# Side-chain replacements in a minibinder against a nuclear transport factor 2 family protein

The target, a nuclear transport factor 2 family protein from Pseudomonadota: MMSKWRWLLTTICAGCSGLLLAAEPDWQAQLRAQADRWDKAIVARQATEIEANMSEDFRQIDSAGGTRDGQAFLVAILDPKLQIDPYTVEDFDIRRYGDVALLSGRTQMTGHYDGAAFSSHYRYIDVYALQDGQWRVVSVQITPVRE

The starting minibinder: EEDKEEEEEADEELFQAFLFHLRTFSDLLAEAKKKKKLGKKFSKKLESAFKKLDKVYKKLKKRWEKGLSPKVKAQFSFASDFYFMYISDYEKLQ

Modelled complex:
Amino acid sequence: MMSKWRWLLTTICAGCSGLLLAAEPDWQAQLRAQADRWDKAIVARQATEIEANMSEDFRQIDSAGGTRDGQAFLVAILDPKLQIDPYTVEDFDIRRYGDVALLSGRTQMTGHYDGAAFSSHYRYIDVYALQDGQWRVVSVQITPVRE
Amino acid sequence: EEDKEEEEEADEELFQAFLFHLRTFSDLLAEAKKKKKLGKKFSKKLESAFKKLDKVYKKLKKRWEKGLSPKVKAQFSFASDFYFMYISDYEKLQ
């Protein structure tokens, strides 16, 4: 299956030329690219890349109010019954408060679980913290978007 | 040690039953979404599949409170996301 993500990587490089007139901070561009790589690693099921982005005390809060630690999250994402289609983020927003950054957006995710199709529309917030000179995601949370 | 191994096997069997009923319900739900109207026979079939799924979900939830094995706990947590998505879709059909 030809991935939209290869095309996006090429587009990102081309889009940088258009930003020569805009004052985007280096930390913001770096973190945006890091978050994009994490999303792609999740779709591609690259366990080492997924885990490397996560803090040791990572926690997910799901749409039902339950929690998963980093190990439970990895087990879930790497479940062989799960197939996530490539997805994009709408309404992306990034804000920084010292050593903490808040990344948010809206995703229409599709895929299959145990052969059954699913569709999920949610707004997320991913909280990143700067730890020893490296951004790591420490908390993720999703809220279903009511249709 | 023997009790722990026996409990882990029972937890895994219960989770496999959950996956079976989750798939059965999701297949019927997908079929329901394609219909202009469900009809009484199909509606009863869909409701029956929901009740069987709900029963196993509640058993696993109760086991969770009493100490579900770590492997099954993680798997059930993730599979529950789909359970809630399908329930939401089912409620929209009512």

The binder's first and third helices face a site that includes the target's Leu82, Tyr113 and Phe118, along with the charged Asp62, Arg68, Asp79 and Asp114. Nothing here is measured in a lab: every structure and every effect is a computer prediction. Each mutant is compared with the template, the best design up to that point.

## R23Y/D81K

Binder Arg23 hydrogen-bonds to the target's Asp114 backbone, while binder Asp81 forms a salt bridge with target Arg68 near Asp62. What do tyrosine and lysine do in their places?

The mutant scores below the template and cannot be placed reliably on the target. Lysine may repel Arg68, though either replacement could be responsible.

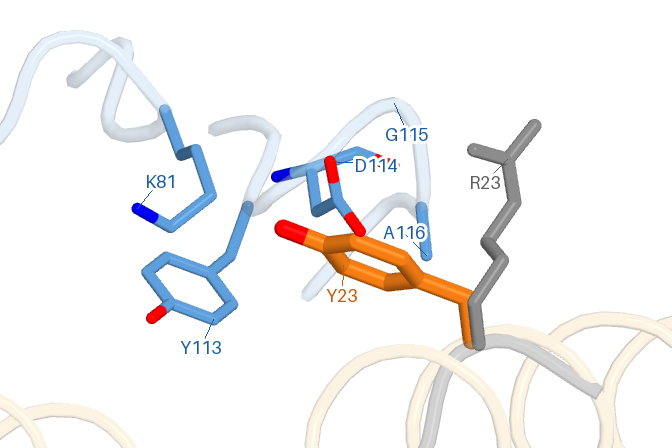
R23Y overlaid on the template's pose near target Tyr113 and Asp114, with the old side chain gray, the new one orange and target residues blue. Here and below, any dashes link polar atoms that lie close in one sampled model; the discussion ignores those that don't recur across predictions.

## R23Q/M85W

Binder Arg23 also touches target Gly115, and binder Met85 lies against target Phe118 and Ser120. How do glutamine and tryptophan compare?

This pair is predicted to be deleterious, and its binding mode is uncertain. The lost charge or the bulky indole might be the cause.

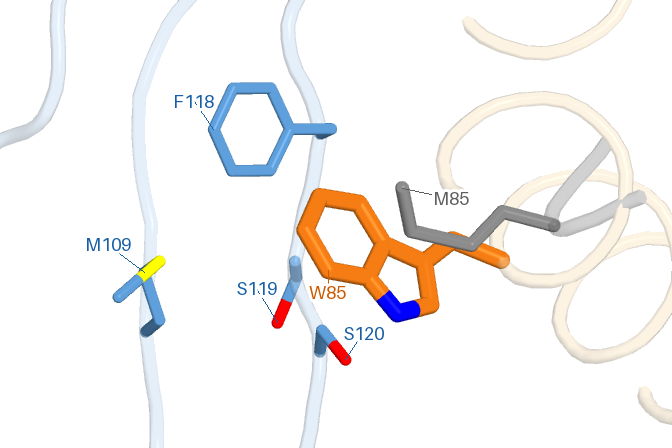
M85W beside target Met109, Phe118 and Ser120.

## F78E/M85H

Binder Phe78 contacts the target's Ala76, Asp79, Leu82 and Tyr113. What happens when it becomes glutamate and Met85, beside target Phe118, becomes histidine?

The change is predicted to be neutral, so the template stays. Glu78 loses target Leu82 and sits near the like-charged Asp79, while His85 only grazes Ser119 and Ser120. These contacts look poorer and do not explain the tie.

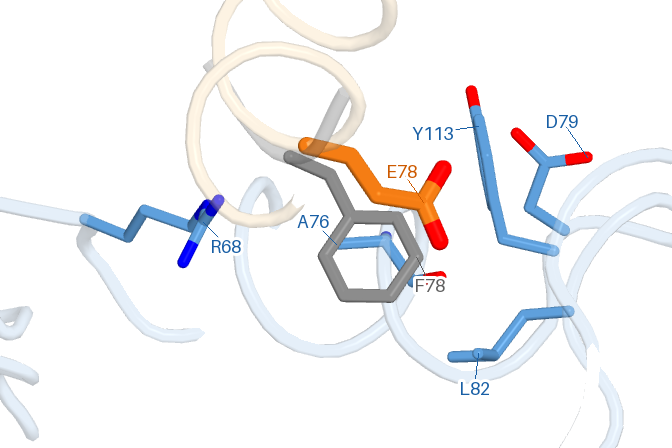
F78E among target Ala76, Asp79, Leu82 and Tyr113.

## F78L

Binder Phe78 fills the patch between target Ala76 and Tyr113 with an aromatic ring. How does leucine fare there?

It far outperforms the template in silico, and F78L is carried forward. Leu78 keeps the same partners. Binder Phe82 now reaches target Leu82 and binder Arg23 forms a salt bridge with Asp114, although contacts with target Gly115 and Ser120 lapse, as does binder Ala79's with Tyr113. The smaller hydrophobic side chain may let the helix settle more favorably.

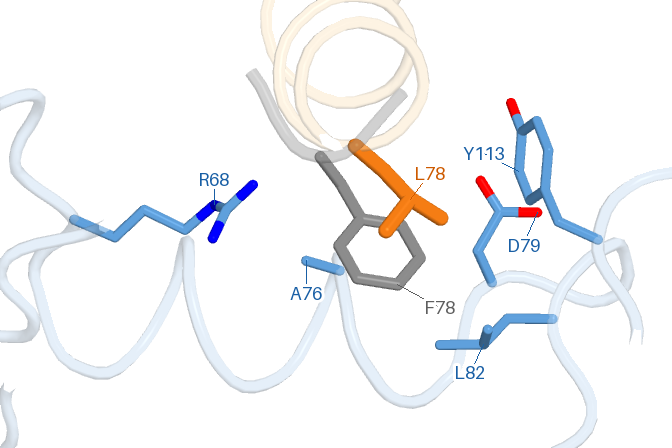
F78L with target Ala76, Asp79, Leu82 and Tyr113.

## R23Y/S77Q

Binder Arg23 now pairs with target Asp114, and binder Ser77 hydrogen-bonds to target Arg68 through both backbone and side chain. What follows from tyrosine and glutamine here?

The mutant is expected to be a much weaker binder. Tyr23 only brushes Asp114. Gln77 bonds to the target's Thr67 backbone and leans on Arg68 without hydrogen-bonding to it. Two polar anchors disappear together, and either loss could matter.

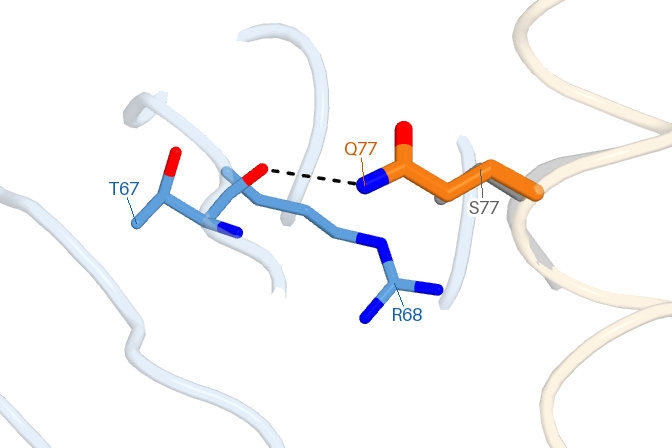
S77Q next to target Thr67 and Arg68.

## F82L

Binder Phe82 nestles against the target's Leu82, Tyr113 and Phe118. What is the effect of leucine at this position?

The replacement is predicted to be strongly deleterious, leaving no dependable model of the complex. Leucine is hydrophobic too, so the ring's size and flat shape probably matter.

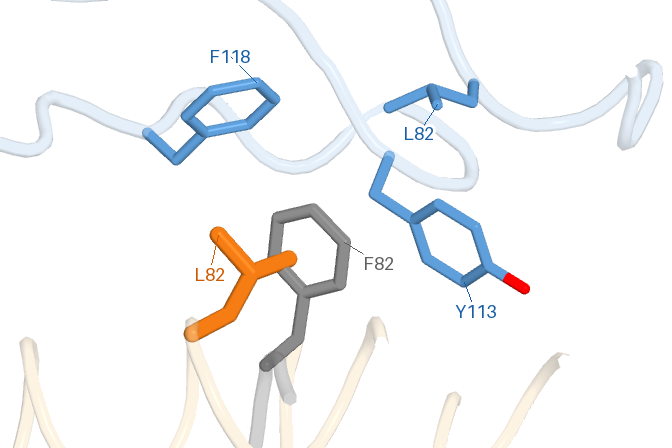
Binder F82L facing target Leu82, Tyr113 and Phe118.

## L78E/F82S

Binder Leu78 and Phe82 both touch target Leu82 and Tyr113. How does a mutant with glutamate and serine in these places rank?

It scores far below the template, with no trustworthy docking. Making both side chains polar probably dismantles the hydrophobic center of the interface, though their shares cannot be separated.

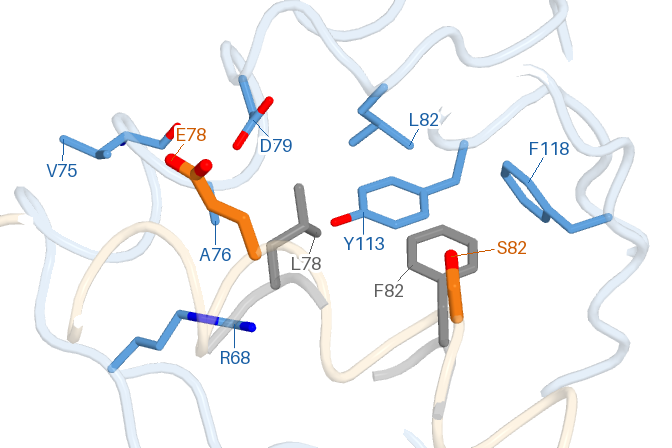
L78E/F82S overlaid on the template's pose near target Asp79, Leu82, Tyr113 and Phe118.

## F82M/Y86R

Binder Phe82 sits against target Tyr113 and Phe118, while binder Tyr86 only skims Tyr113 and Ala116. What do methionine and arginine bring?

The pair underperforms badly in silico, and the binder's position becomes uncertain. Flexible methionine may be a poor substitute for a rigid ring, but Arg86 could also contribute.

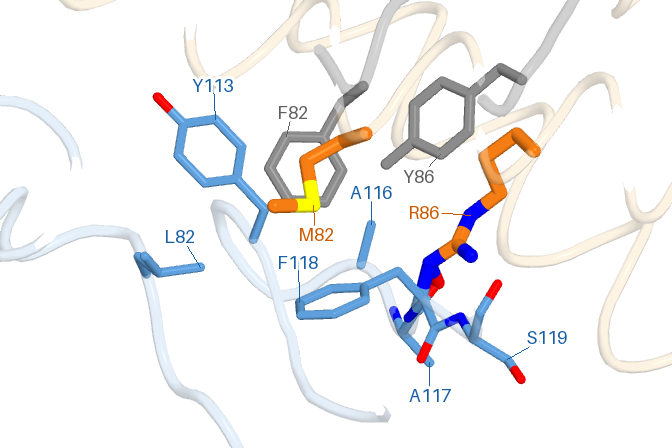
F82M/Y86R near target Leu82, Tyr113, Ala116 and Phe118.

## F82R

Binder Phe82 touches target Tyr113, whose neighbor in sequence is the acidic Asp114. How does arginine do in place of the ring?

A much weaker binder is expected, and no reliable arrangement emerges. Burying a charge among the target's Leu82, Tyr113 and Phe118 is probably costly.

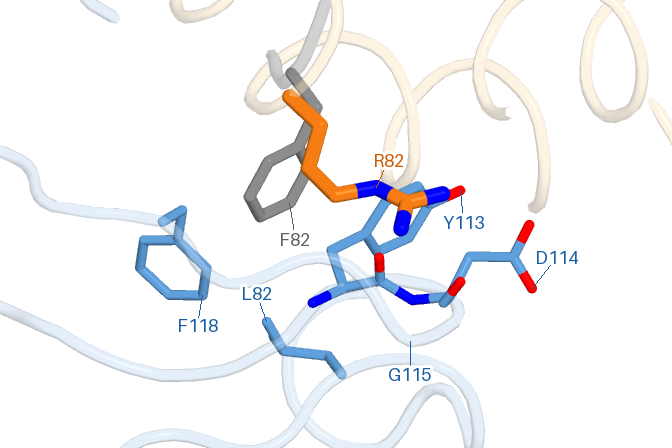
F82R overlaid on the template's pose by target Leu82, Tyr113, Asp114 and Phe118.

## F82V

Binder Phe82 spans target Leu82, Tyr113 and Phe118. What changes with a compact, branched valine?

The mutant falls far below the template in silico. Val82 keeps only Tyr113, apparently too short to reach the others. Binder Leu22 and Ala79 regain Tyr113 and Met85 regains Ser120, but this seems not to compensate.

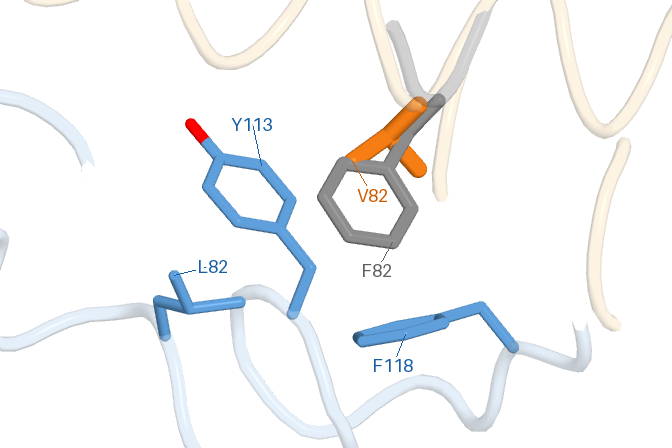
F82V alongside target Leu82, Tyr113 and Phe118.

## A74N/M85L

Binder Ala74 touches target Val75, and binder Met85 now touches only Phe118. What comes of asparagine and leucine?

The pair is predicted to be beneficial and joins F78L in the template. Asn74 keeps the Val75 contact, while Leu85 meets both Phe118 and Ser120. Leucine may fit that strand surface more snugly, but neither replacement is tested alone.

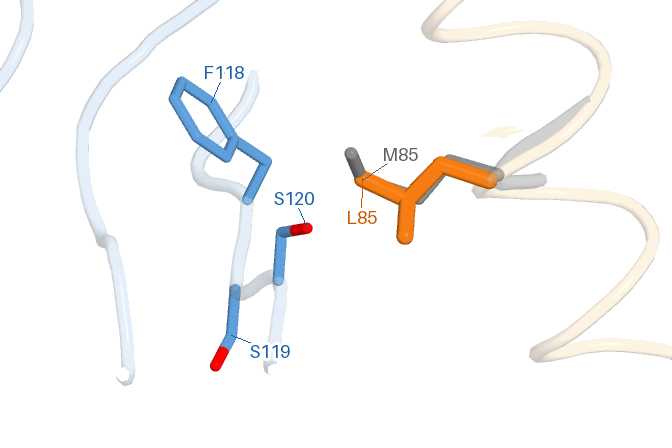
M85L against target Phe118, Ser119 and Ser120.

## S77F/F82Y

Binder Ser77 hydrogen-bonds to target Arg68, and binder Phe82 occupies the hydrophobic patch around Tyr113. Where do phenylalanine and tyrosine leave the design?

It scores far below the template. Phe77 rests against Arg68 without the hydrogen bonds, while Tyr82 retains the old ring's partners. Binder Tyr86 gains contacts with target Ala117 and Phe118, and binder Asn74 loses Val75. The missing Arg68 bonds are a plausible cause, though the added hydroxyl may also hurt.

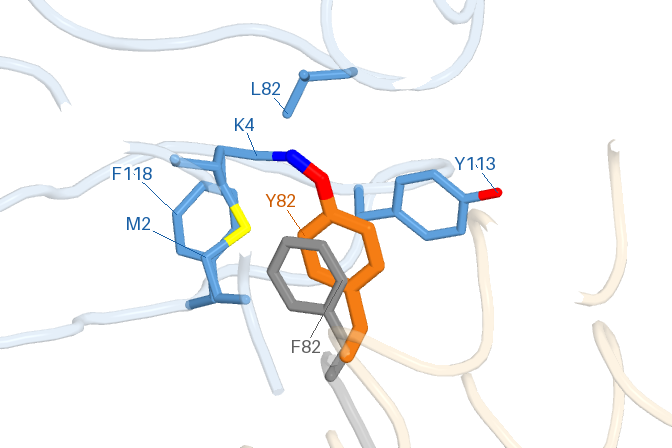
Binder F82Y with target Leu82, Tyr113 and Phe118.

## A79L/D81S

In the current template, binder Ala79 touches target Tyr113 and binder Asp81 pairs with Arg68. What is the result of leucine and serine?

The combination is predicted to be highly deleterious, and the complex is poorly defined. Leucine may crowd Tyr113, serine cannot form the salt bridge, or both may count.

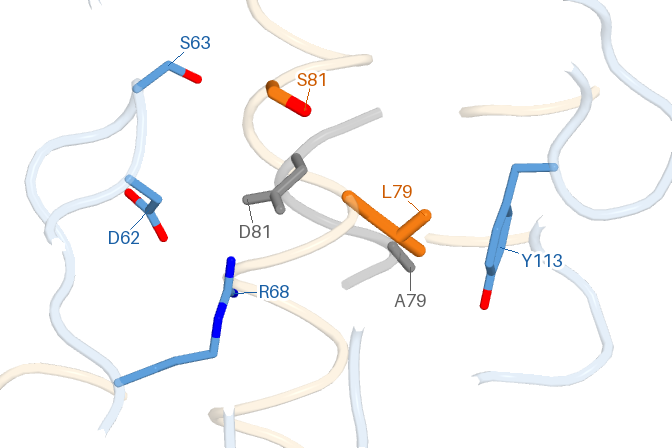
A79L/D81S near target Asp62, Arg68 and Tyr113.

## D81E

Binder Asp81 lies between the target's positive Arg68 and negative Asp62. What does one more methylene do?

The mutant scores level with the template and is not kept. Glu81 preserves the salt bridge and adds hydrogen bonds to target Ser63, but it presses against Asp62, and binder Asn74 loses Val75. Gains and costs may cancel.

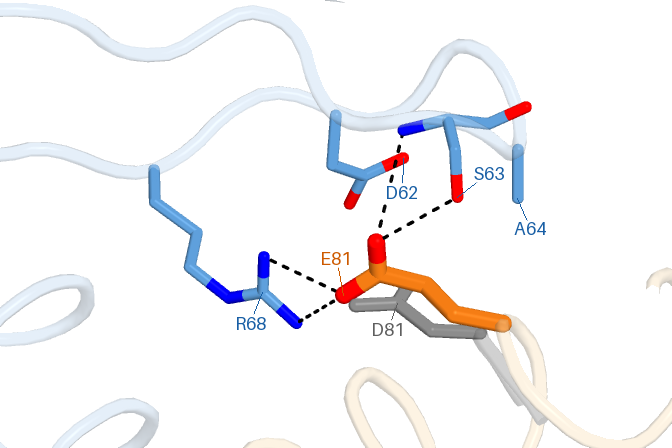
D81E among target Asp62, Ser63 and Arg68.

## Y86F

Binder Tyr86 makes only glancing contact with target Tyr113 and Ala116. What happens without its hydroxyl?

The replacement is predicted to be neutral, and the template is unchanged. Phe86 settles against Ala116 and Phe118, while binder Gln75 bonds to target Lys81 and binder Leu22 touches Tyr113. The hydroxyl seems dispensable, and the extra contacts bring no clear benefit.

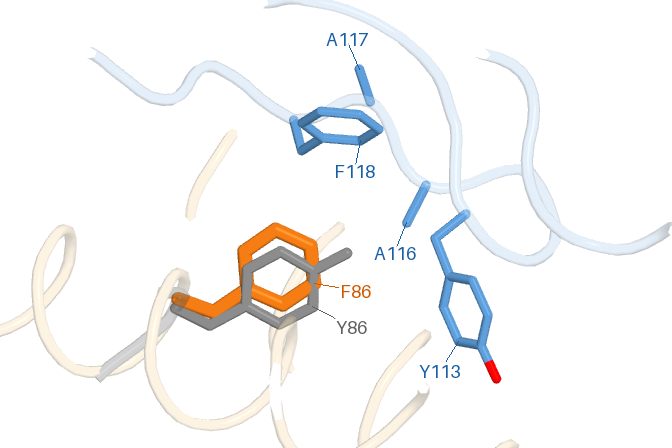
Y86F beside target Tyr113, Ala116 and Phe118.

## L78I/F84V

Binder Leu78 contacts target Ala76, Asp79, Leu82 and Tyr113, and binder Phe84 covers target Ala64. How do two beta-branched residues compare?

The mutant underperforms the template in silico. Ile78 loses target Leu82, and Val84 hardly reaches Ala64. Reduced packing at either position could explain this, as could the lower helix propensity of beta-branched residues.

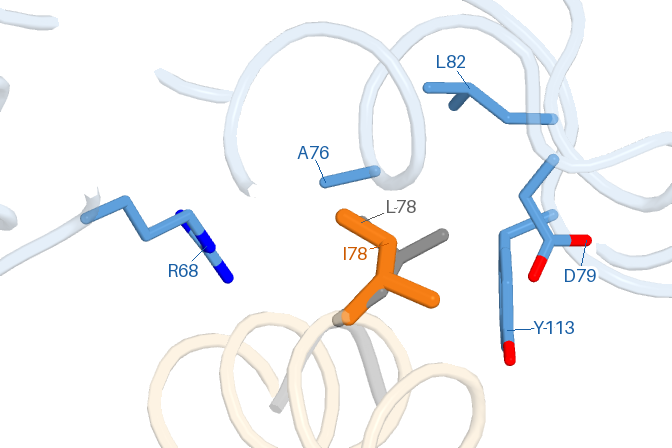
L78I near target Ala76, Asp79, Leu82 and Tyr113.

## The final design and what the target wants

The best design carries A74N/F78L/M85L. It scores far above the starting binder, and its interface is predicted with confidence.

Its sequence: EEDKEEEEEADEELFQAFLFHLRTFSDLLAEAKKKKKLGKKFSKKLESAFKKLDKVYKKLKKRWEKGLSPKVKNQFSLASDFYFLYISDYEKLQ

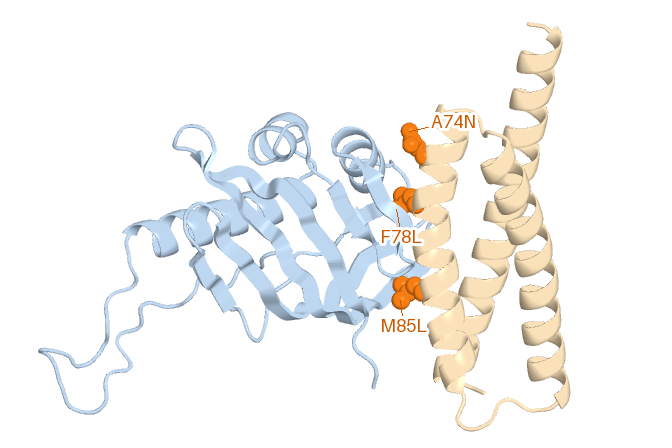
The final complex, with the target pale blue, the binder pale orange and side chains that differ from the start as orange spheres.

The predictions favor a hydrophobic center on the binder's third helix, set against the target's Leu82, Tyr113 and Phe118. Binder position 82 wants phenylalanine: leucine, valine and arginine each score far lower on their own, and no double mutant that changes it does well. Position 78 favors leucine over phenylalanine. Leucine also suits position 85, although its gain comes together with Asn74. Position 86 accepts tyrosine or phenylalanine.

Around this center, the models favor polar anchors: Ser77 and an acidic residue at 81, either aspartate or glutamate, for target Arg68, and Arg23 for target Asp114, whose backbone it bonds to in the final model. Binder Leu19, Ala79 and Phe84 complete the packing. The evidence for keeping residues 23, 77, 79 and 84, and the charge at 81, comes only from double mutants, so it is less certain. On these predictions, the changes to avoid are shrinking or charging position 82 and giving up the polar contacts with Arg68 and Asp114.